A nanobody against a Rhizobium DUF86 domain-containing protein

A lysine stands out from a helix of the target, a DUF86 domain-containing protein from an unclassified Rhizobium, beside a hydrophobic patch bordered by acidic loops. Every structure and binding outcome here is computed, and none is measured.

Target sequence: MSEIDRLLDYLHRMQSAATQAIDFTRDLQPDAFERDTKTQMAVAMAFVLIGEAATRLSSRFPDFVADHPEIAWAKIRGMRDLIAHDYGELDMPVVWRTLKNELPVLIDLISQLHSRRMQGE

Starting nanobody: QVQLQESGGGLVQAGGSLRLSCAAAGRTGSIYAMGWFRQAPGKEREFVGTMYLRDGSTYYADSVKGRFIISRDNAKNTVYLQMNSLKPEDTAVYYCAAGNLLSLRPGGYDYWGQGTQVTVSS

Numbering is sequential along each chain, with no antibody scheme. The lysine is target Lys75. At the start, the binder's CDR3 lies across it and the patch around target Met79, while CDR1 reaches the loop around target Glu89. All mutations are in the binder.

Trial 1. Arg54Lys + Tyr111Asn changes a CDR2 arginine that grazes target Asp81 and a CDR3 tyrosine that hydrogen-bonds to target Asp91. Once these mutations are made, the predicted interaction is weaker than in the starting design. Neither new residue keeps a steady contact, probably because both are shorter, though their effects cannot be separated.

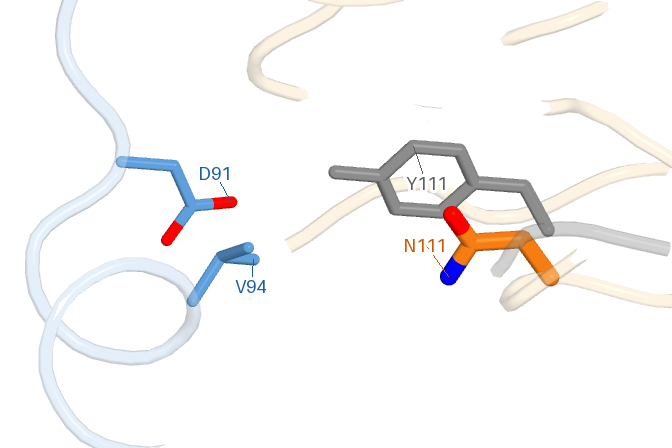
Tyr111Asn near target Asp91 and Val94, with the old side chain gray, the new one orange and target residues blue. In every panel, a dashed line is a polar contact in that particular model; the discussion ignores those that don't recur across predictions.

Trial 2. Thr28Asn + Leu102Phe + Ser103Tyr spans CDR1 and CDR3. Thr28 brushes target Glu89, Leu102 rests on target Met79, Leu82 and Leu90, and the Ser103 backbone hydrogen-bonds to target Lys75. In this variant, modelled binding is weaker than in the starting design. No reliable placement emerges, so crowding by the adjacent aromatic rings is only a guess.

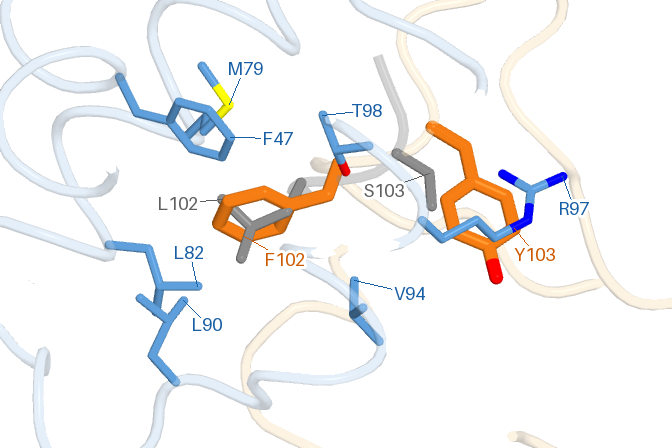
Leu102Phe + Ser103Tyr with target Met79, Leu82, Leu90 and Thr98.

Trial 3. Arg27His replaces a CDR1 side chain that hydrogen-bonds to the backbone of target Gly88. For this variant, predicted affinity falls. The binder's position becomes uncertain, and in this setting histidine may be too short to replace the arginine's hold on the loop.

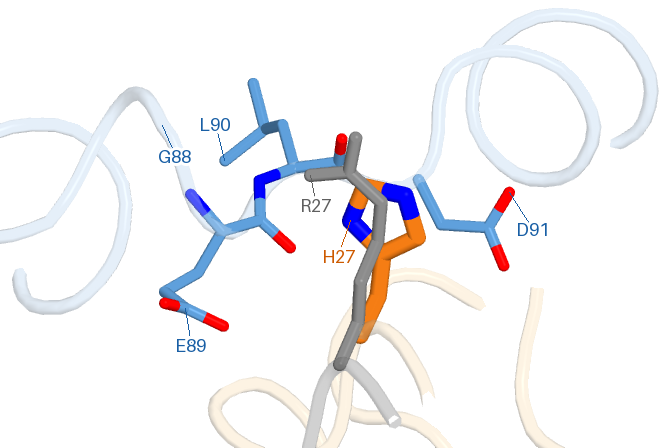
Arg27His beside the target loop from Gly88 to Asp91.

Trial 4. Ser103Asn + Leu104Trp alters the serine whose backbone meets target Lys75 and the leucine lying against target Lys75, Ile76, Met79 and Thr98. This binder is predicted to bind far more weakly than the starting design. It has no dependable pose. Tryptophan may overfill the leucine's space, although the asparagine could also contribute.

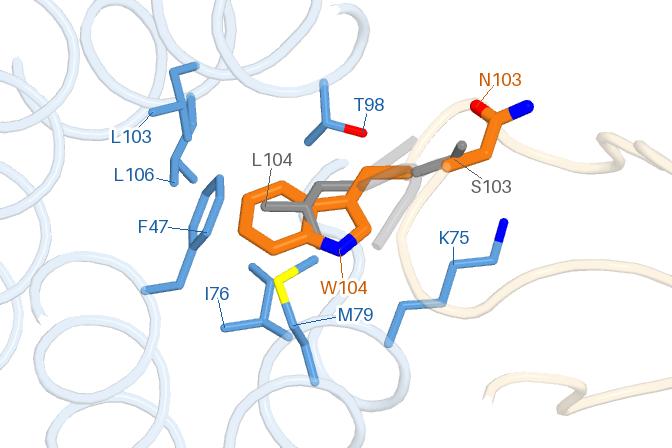
Ser103Asn + Leu104Trp with target Lys75, Ile76, Met79 and Thr98.

Trial 5. Arg27Lys + Asn100Trp changes the arginine bonded to target Gly88 and a CDR3 asparagine resting on target Val94. With both in place, the computed interaction is severely undermined. The complex is too uncertain to show whether the lost guanidinium group or the added bulk matters more.

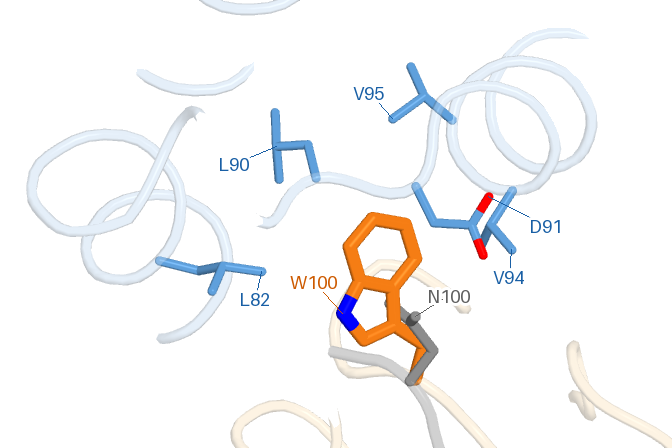
Asn100Trp with target Leu90, Asp91, Val94 and Val95.

Trial 6. Ser103Thr adds a methyl group where the CDR3 backbone hydrogen-bonds to target Lys75. In this variant, predicted binding is stronger, making it the best design so far. The backbone bond persists and binder Leu102 gains contact with target Val94, while binder Asp110 loses its salt bridge to target Arg97. These shifts do not clearly explain the gain, but the branched threonine may steady the loop.

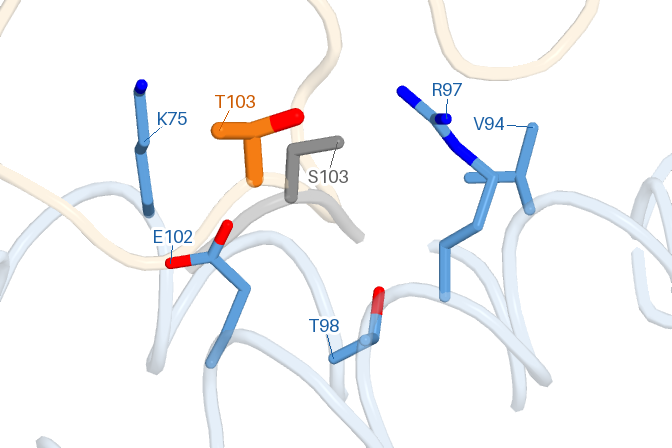
Ser103Thr with target Lys75, Thr98 and Glu102.

Trial 7. Thr103Asp + Pro106Val replaces that threonine and a CDR3 proline lying on target Glu70 and Ala72. Predicted affinity falls steeply relative to the best design so far. Valine keeps the proline's contacts and adds target Ile71, but Asp103 sits near the like-charged target Glu102, and binder Leu104 slips off target Lys75 and Met79. Charge repulsion and a looser loop are both plausible causes.

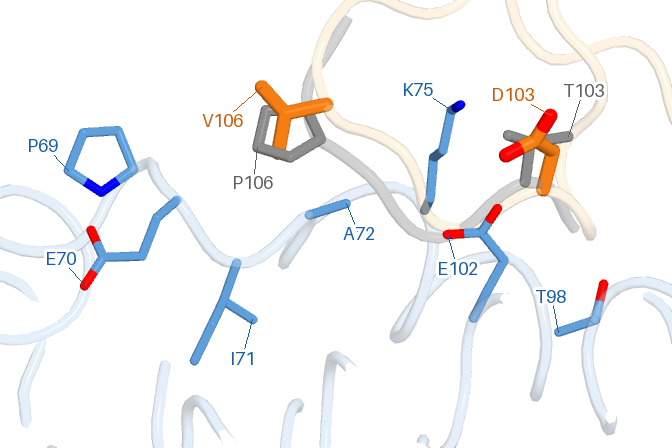
Thr103Asp + Pro106Val with target Glu70, Ala72, Lys75 and Glu102.

Trial 8. Leu102Ala trims a side chain that now sits against target Met79 and Val94, with a backbone hydrogen bond to target Thr98. This binder is expected to bind far more weakly than the best design so far. No convincing pose remains. Since the mutation stands alone, it suggests that the leucine's hydrophobic bulk anchors CDR3 on this patch.

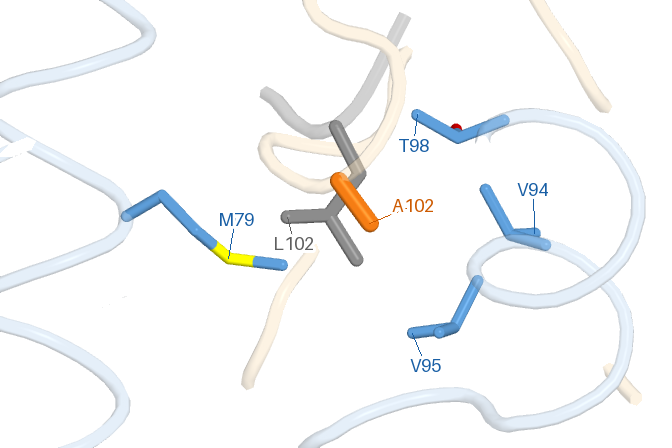
Leu102Ala with target Met79, Val94, Val95 and Thr98.

Trial 9. Tyr32Phe + Leu101Tyr + Leu104His changes a CDR1 tyrosine and two CDR3 leucines, all touching target Lys75. Both leucines also meet target Met79. Once these mutations are made, the predicted interaction is greatly weakened. The binder cannot be placed with confidence. Polar rings may suit the leucines' hydrophobic surroundings poorly, but no mutation is isolated.

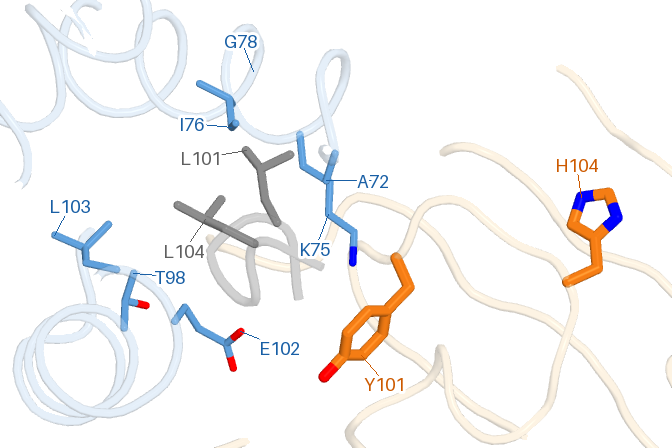
Leu101Tyr + Leu104His, laid onto the earlier design's pose, with target Lys75, Ile76, Gly78 and Thr98.

Trial 10. Gly29Ser + Asn100Gly + Thr103Pro changes a glycine skimming target Leu82 and Glu89, an asparagine skimming target Lys75 and Val94, and the threonine whose backbone bonds to that lysine. In this variant, modelled binding is much weaker than in the best design so far. The pose is unresolved. Glycine adds flexibility and proline restricts the backbone, so either could disturb the shape of CDR3.

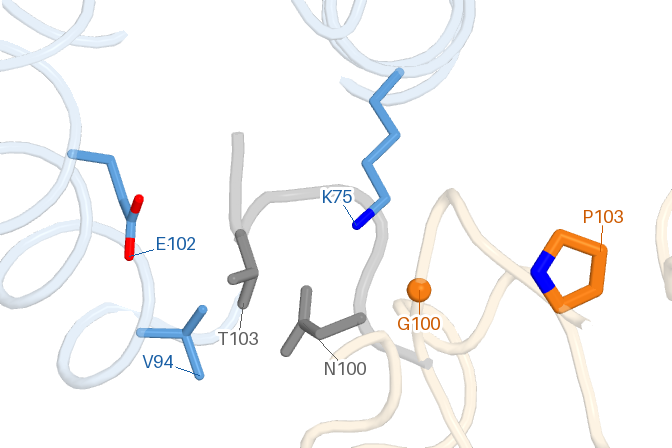
Asn100Gly + Thr103Pro, laid onto the earlier design's pose, with target Lys75, Val94 and Glu102.

Trial 11. Arg27His + Gly29Asn + Tyr32Phe falls entirely in CDR1. Arg27 now meets target Asp91 and the backbone of target Leu90, Gly29 skims the same loop, and Tyr32 leans on target Lys75. Predicted affinity rises, and this becomes the best design so far. His27 hydrogen-bonds to target Asp91, Asn29 lightly reaches target Asp86, and Phe32 covers target Ala74 as well as Lys75. Arg27His did worse alone in trial 3, so its effect may depend on its neighbors or on Thr103, or the other mutations may outweigh it.

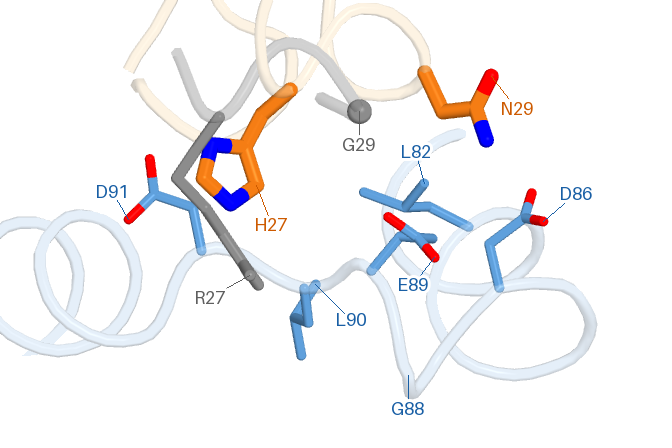
Arg27His + Gly29Asn with target Asp86, Glu89, Leu90 and Asp91.

Trial 12. Ser30Asn + Gly99Glu replaces a CDR1 serine grazing target Leu82 and a CDR3 glycine with no steady contact. This binder is predicted to bind more strongly and becomes the best design so far. Asn30 hydrogen-bonds to the backbone of target Glu89 and Asp91, and Glu99 forms a salt bridge with target Lys75, although binder His27 loses its hydrogen bond. Either new polar pairing, or both, could account for the gain.

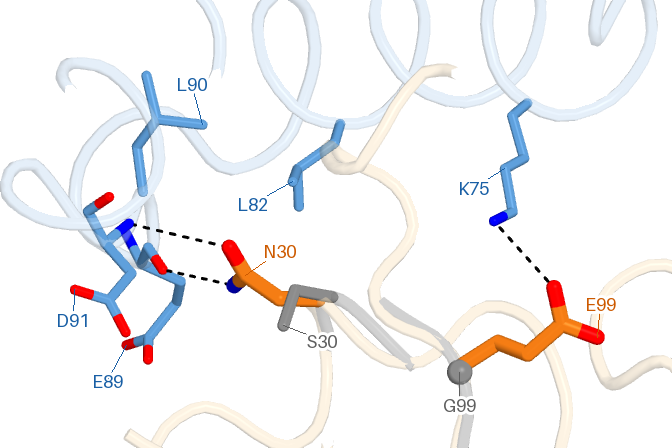
Ser30Asn + Gly99Glu with target Lys75, Glu89 and Asp91.

Trial 13. His27Tyr + Asn30Phe + Phe32Glu changes the histidine against target Asp91, the asparagine bonded to the target loop, and the ring over target Ala74 and Lys75. Once these mutations are made, the computed interaction is badly undermined. Tyr27 shifts to target Glu89, Phe30 trades hydrogen bonds for packing, and Glu32 touches target Lys75 without a salt bridge. Binder Arg54 also loses the salt bridge it had made with target Asp81. Packing seems a poor substitute for these polar contacts.

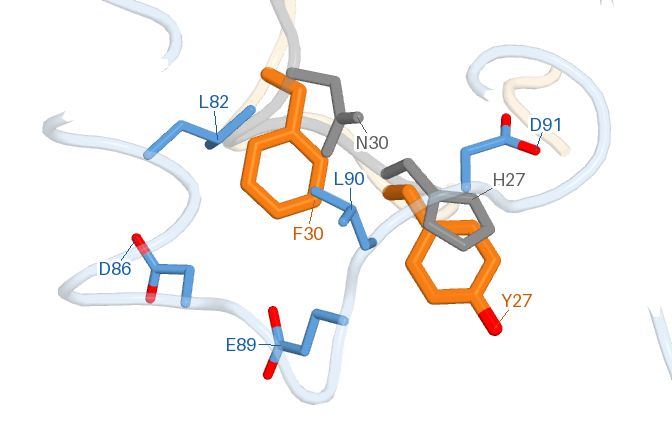
His27Tyr + Asn30Phe with target Leu82, Asp86, Glu89 and Asp91.

Trial 14. Leu101Trp + Leu104Tyr + Arg105Asn replaces both leucines flanking target Met79 and the CDR3 arginine that forms a salt bridge with target Glu102. In this variant, predicted binding is far weaker than in the best design so far. Tyr104 reaches target Phe47, Leu103 and Leu106, but Trp101 misses target Met79 and Asn105 makes only glancing contact. The deeper reach apparently cannot offset the lost charge pair and altered fit.

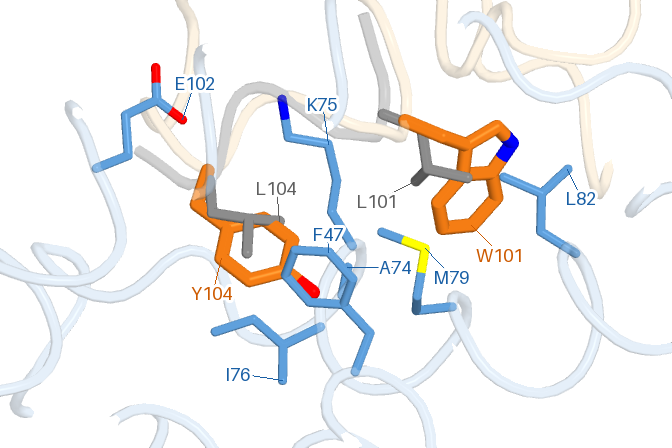
Leu101Trp + Leu104Tyr with target Phe47, Lys75, Met79 and Leu82.

Trial 15. Phe32Leu swaps the ring over target Ala74 and Lys75 for a branched chain. For this variant, predicted affinity drops sharply. Leu32 keeps target Lys75 but loses Ala74, and binder Leu101 comes away from target Met79. Hydrophobicity alone appears insufficient, and a flat ring may both cover the lysine and support CDR3.

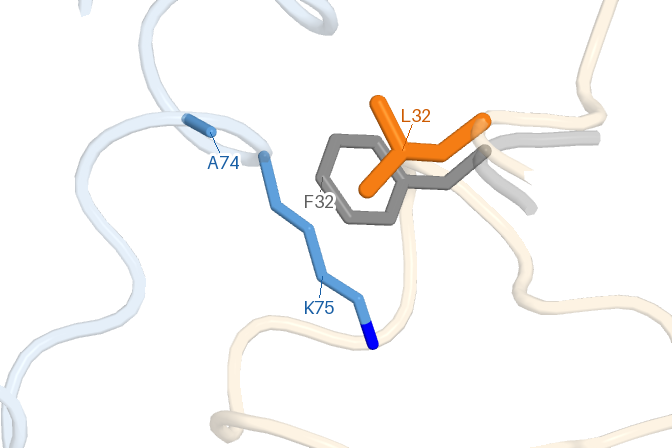
Phe32Leu with target Ala74 and Lys75.

Trial 16. His27Leu + Leu102Phe changes the histidine on target Asp91 and the leucine against target Met79, Leu90 and Val94. This binder is expected to bind much more weakly than the best design so far. Phe102 extends to target Phe47, Ile83 and Val95, while binder Leu104 loses target Lys75. The ring may displace the loop, or Leu27 may sit poorly against the acidic target Glu89 and Asp91.

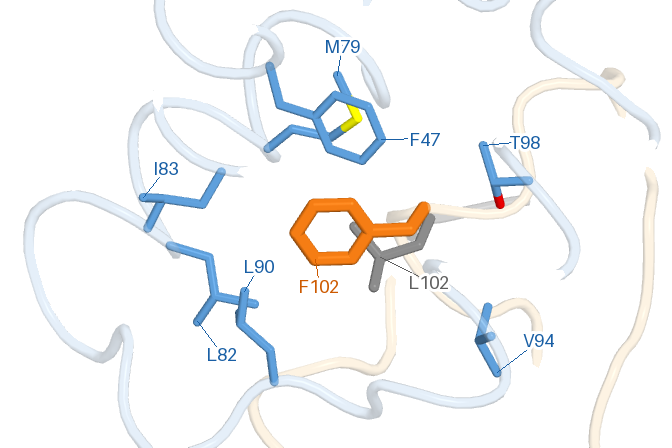
Leu102Phe with target Phe47, Met79, Ile83 and Leu90.

Trial 17. Asn29Ala + Phe32Tyr + Leu104Ala changes an asparagine now hydrogen-bonded to target Asp86, the ring on target Ala74 and Lys75, and the leucine against target Ile76 and Met79. With these mutations, the predicted interaction is about the same as in the best design so far, which is retained. The Asp86 bond and the leucine's packing disappear, but the Ala104 backbone bonds to target Glu102, and binder Asn100 and Thr103 gain hydrogen bonds to target Lys75. These may compensate for the losses.

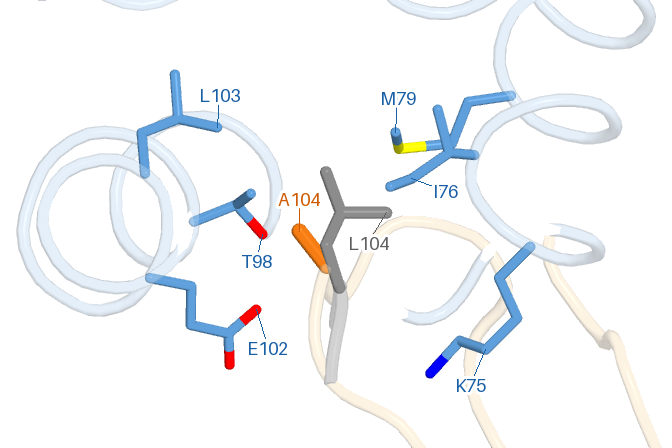
Leu104Ala with target Lys75, Ile76, Met79 and Glu102.

Trial 18. Phe32Thr + Arg54Lys + Leu101Met changes the same ring, the arginine paired with target Asp81, and the leucine spanning target Lys75, Gly78, Met79 and Leu82. In this variant, modelled binding is far weaker than in the best design so far. Thr32 has no steady contact, Lys54 loses the salt bridge, and Met101 retains only target Gly78 and Leu82. The losses probably add up.

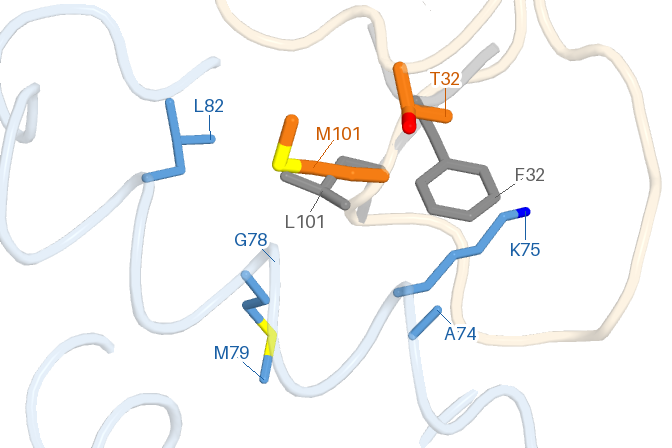
Phe32Thr + Leu101Met with target Ala74, Lys75, Gly78 and Met79.

The best design overall comes from trial 12 and carries Arg27His + Gly29Asn + Ser30Asn + Tyr32Phe + Gly99Glu + Ser103Thr. It is predicted to bind far more strongly than the start, with a confidently modelled interface.

Final sequence: QVQLQESGGGLVQAGGSLRLSCAAAGHTNNIFAMGWFRQAPGKEREFVGTMYLRDGSTYYADSVKGRFIISRDNAKNTVYLQMNSLKPEDTAVYYCAAENLLTLRPGGYDYWGQGTQVTVSS

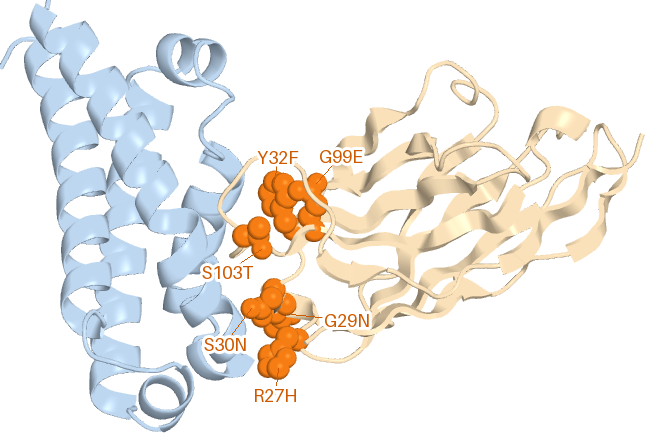
The final complex, with the target pale blue, the binder pale orange and side chains that differ from the start as orange spheres.

The predictions favor a binder that surrounds target Lys75 with an aromatic ring at position 32, a glutamate at 99 and CDR3 backbone hydrogen bonds, with threonine preferred over serine at 103. On the patch around target Met79 they favor leucines at binder positions 101 and 102, while 104 can shrink to alanine in at least one combination. At the acidic rim they favor asparagine at 30 for the target loop backbone, and arginines at 54 and 105 for target Asp81 and Glu102. Histidine at 27 appears to depend on context.

The clearest mutations to avoid are Leu102Ala and Phe32Leu, each predicted to be very costly alone. Larger rings at binder positions 101 to 104 and an acid at 103 also appear only in weaker predicted binders, though always alongside other mutations.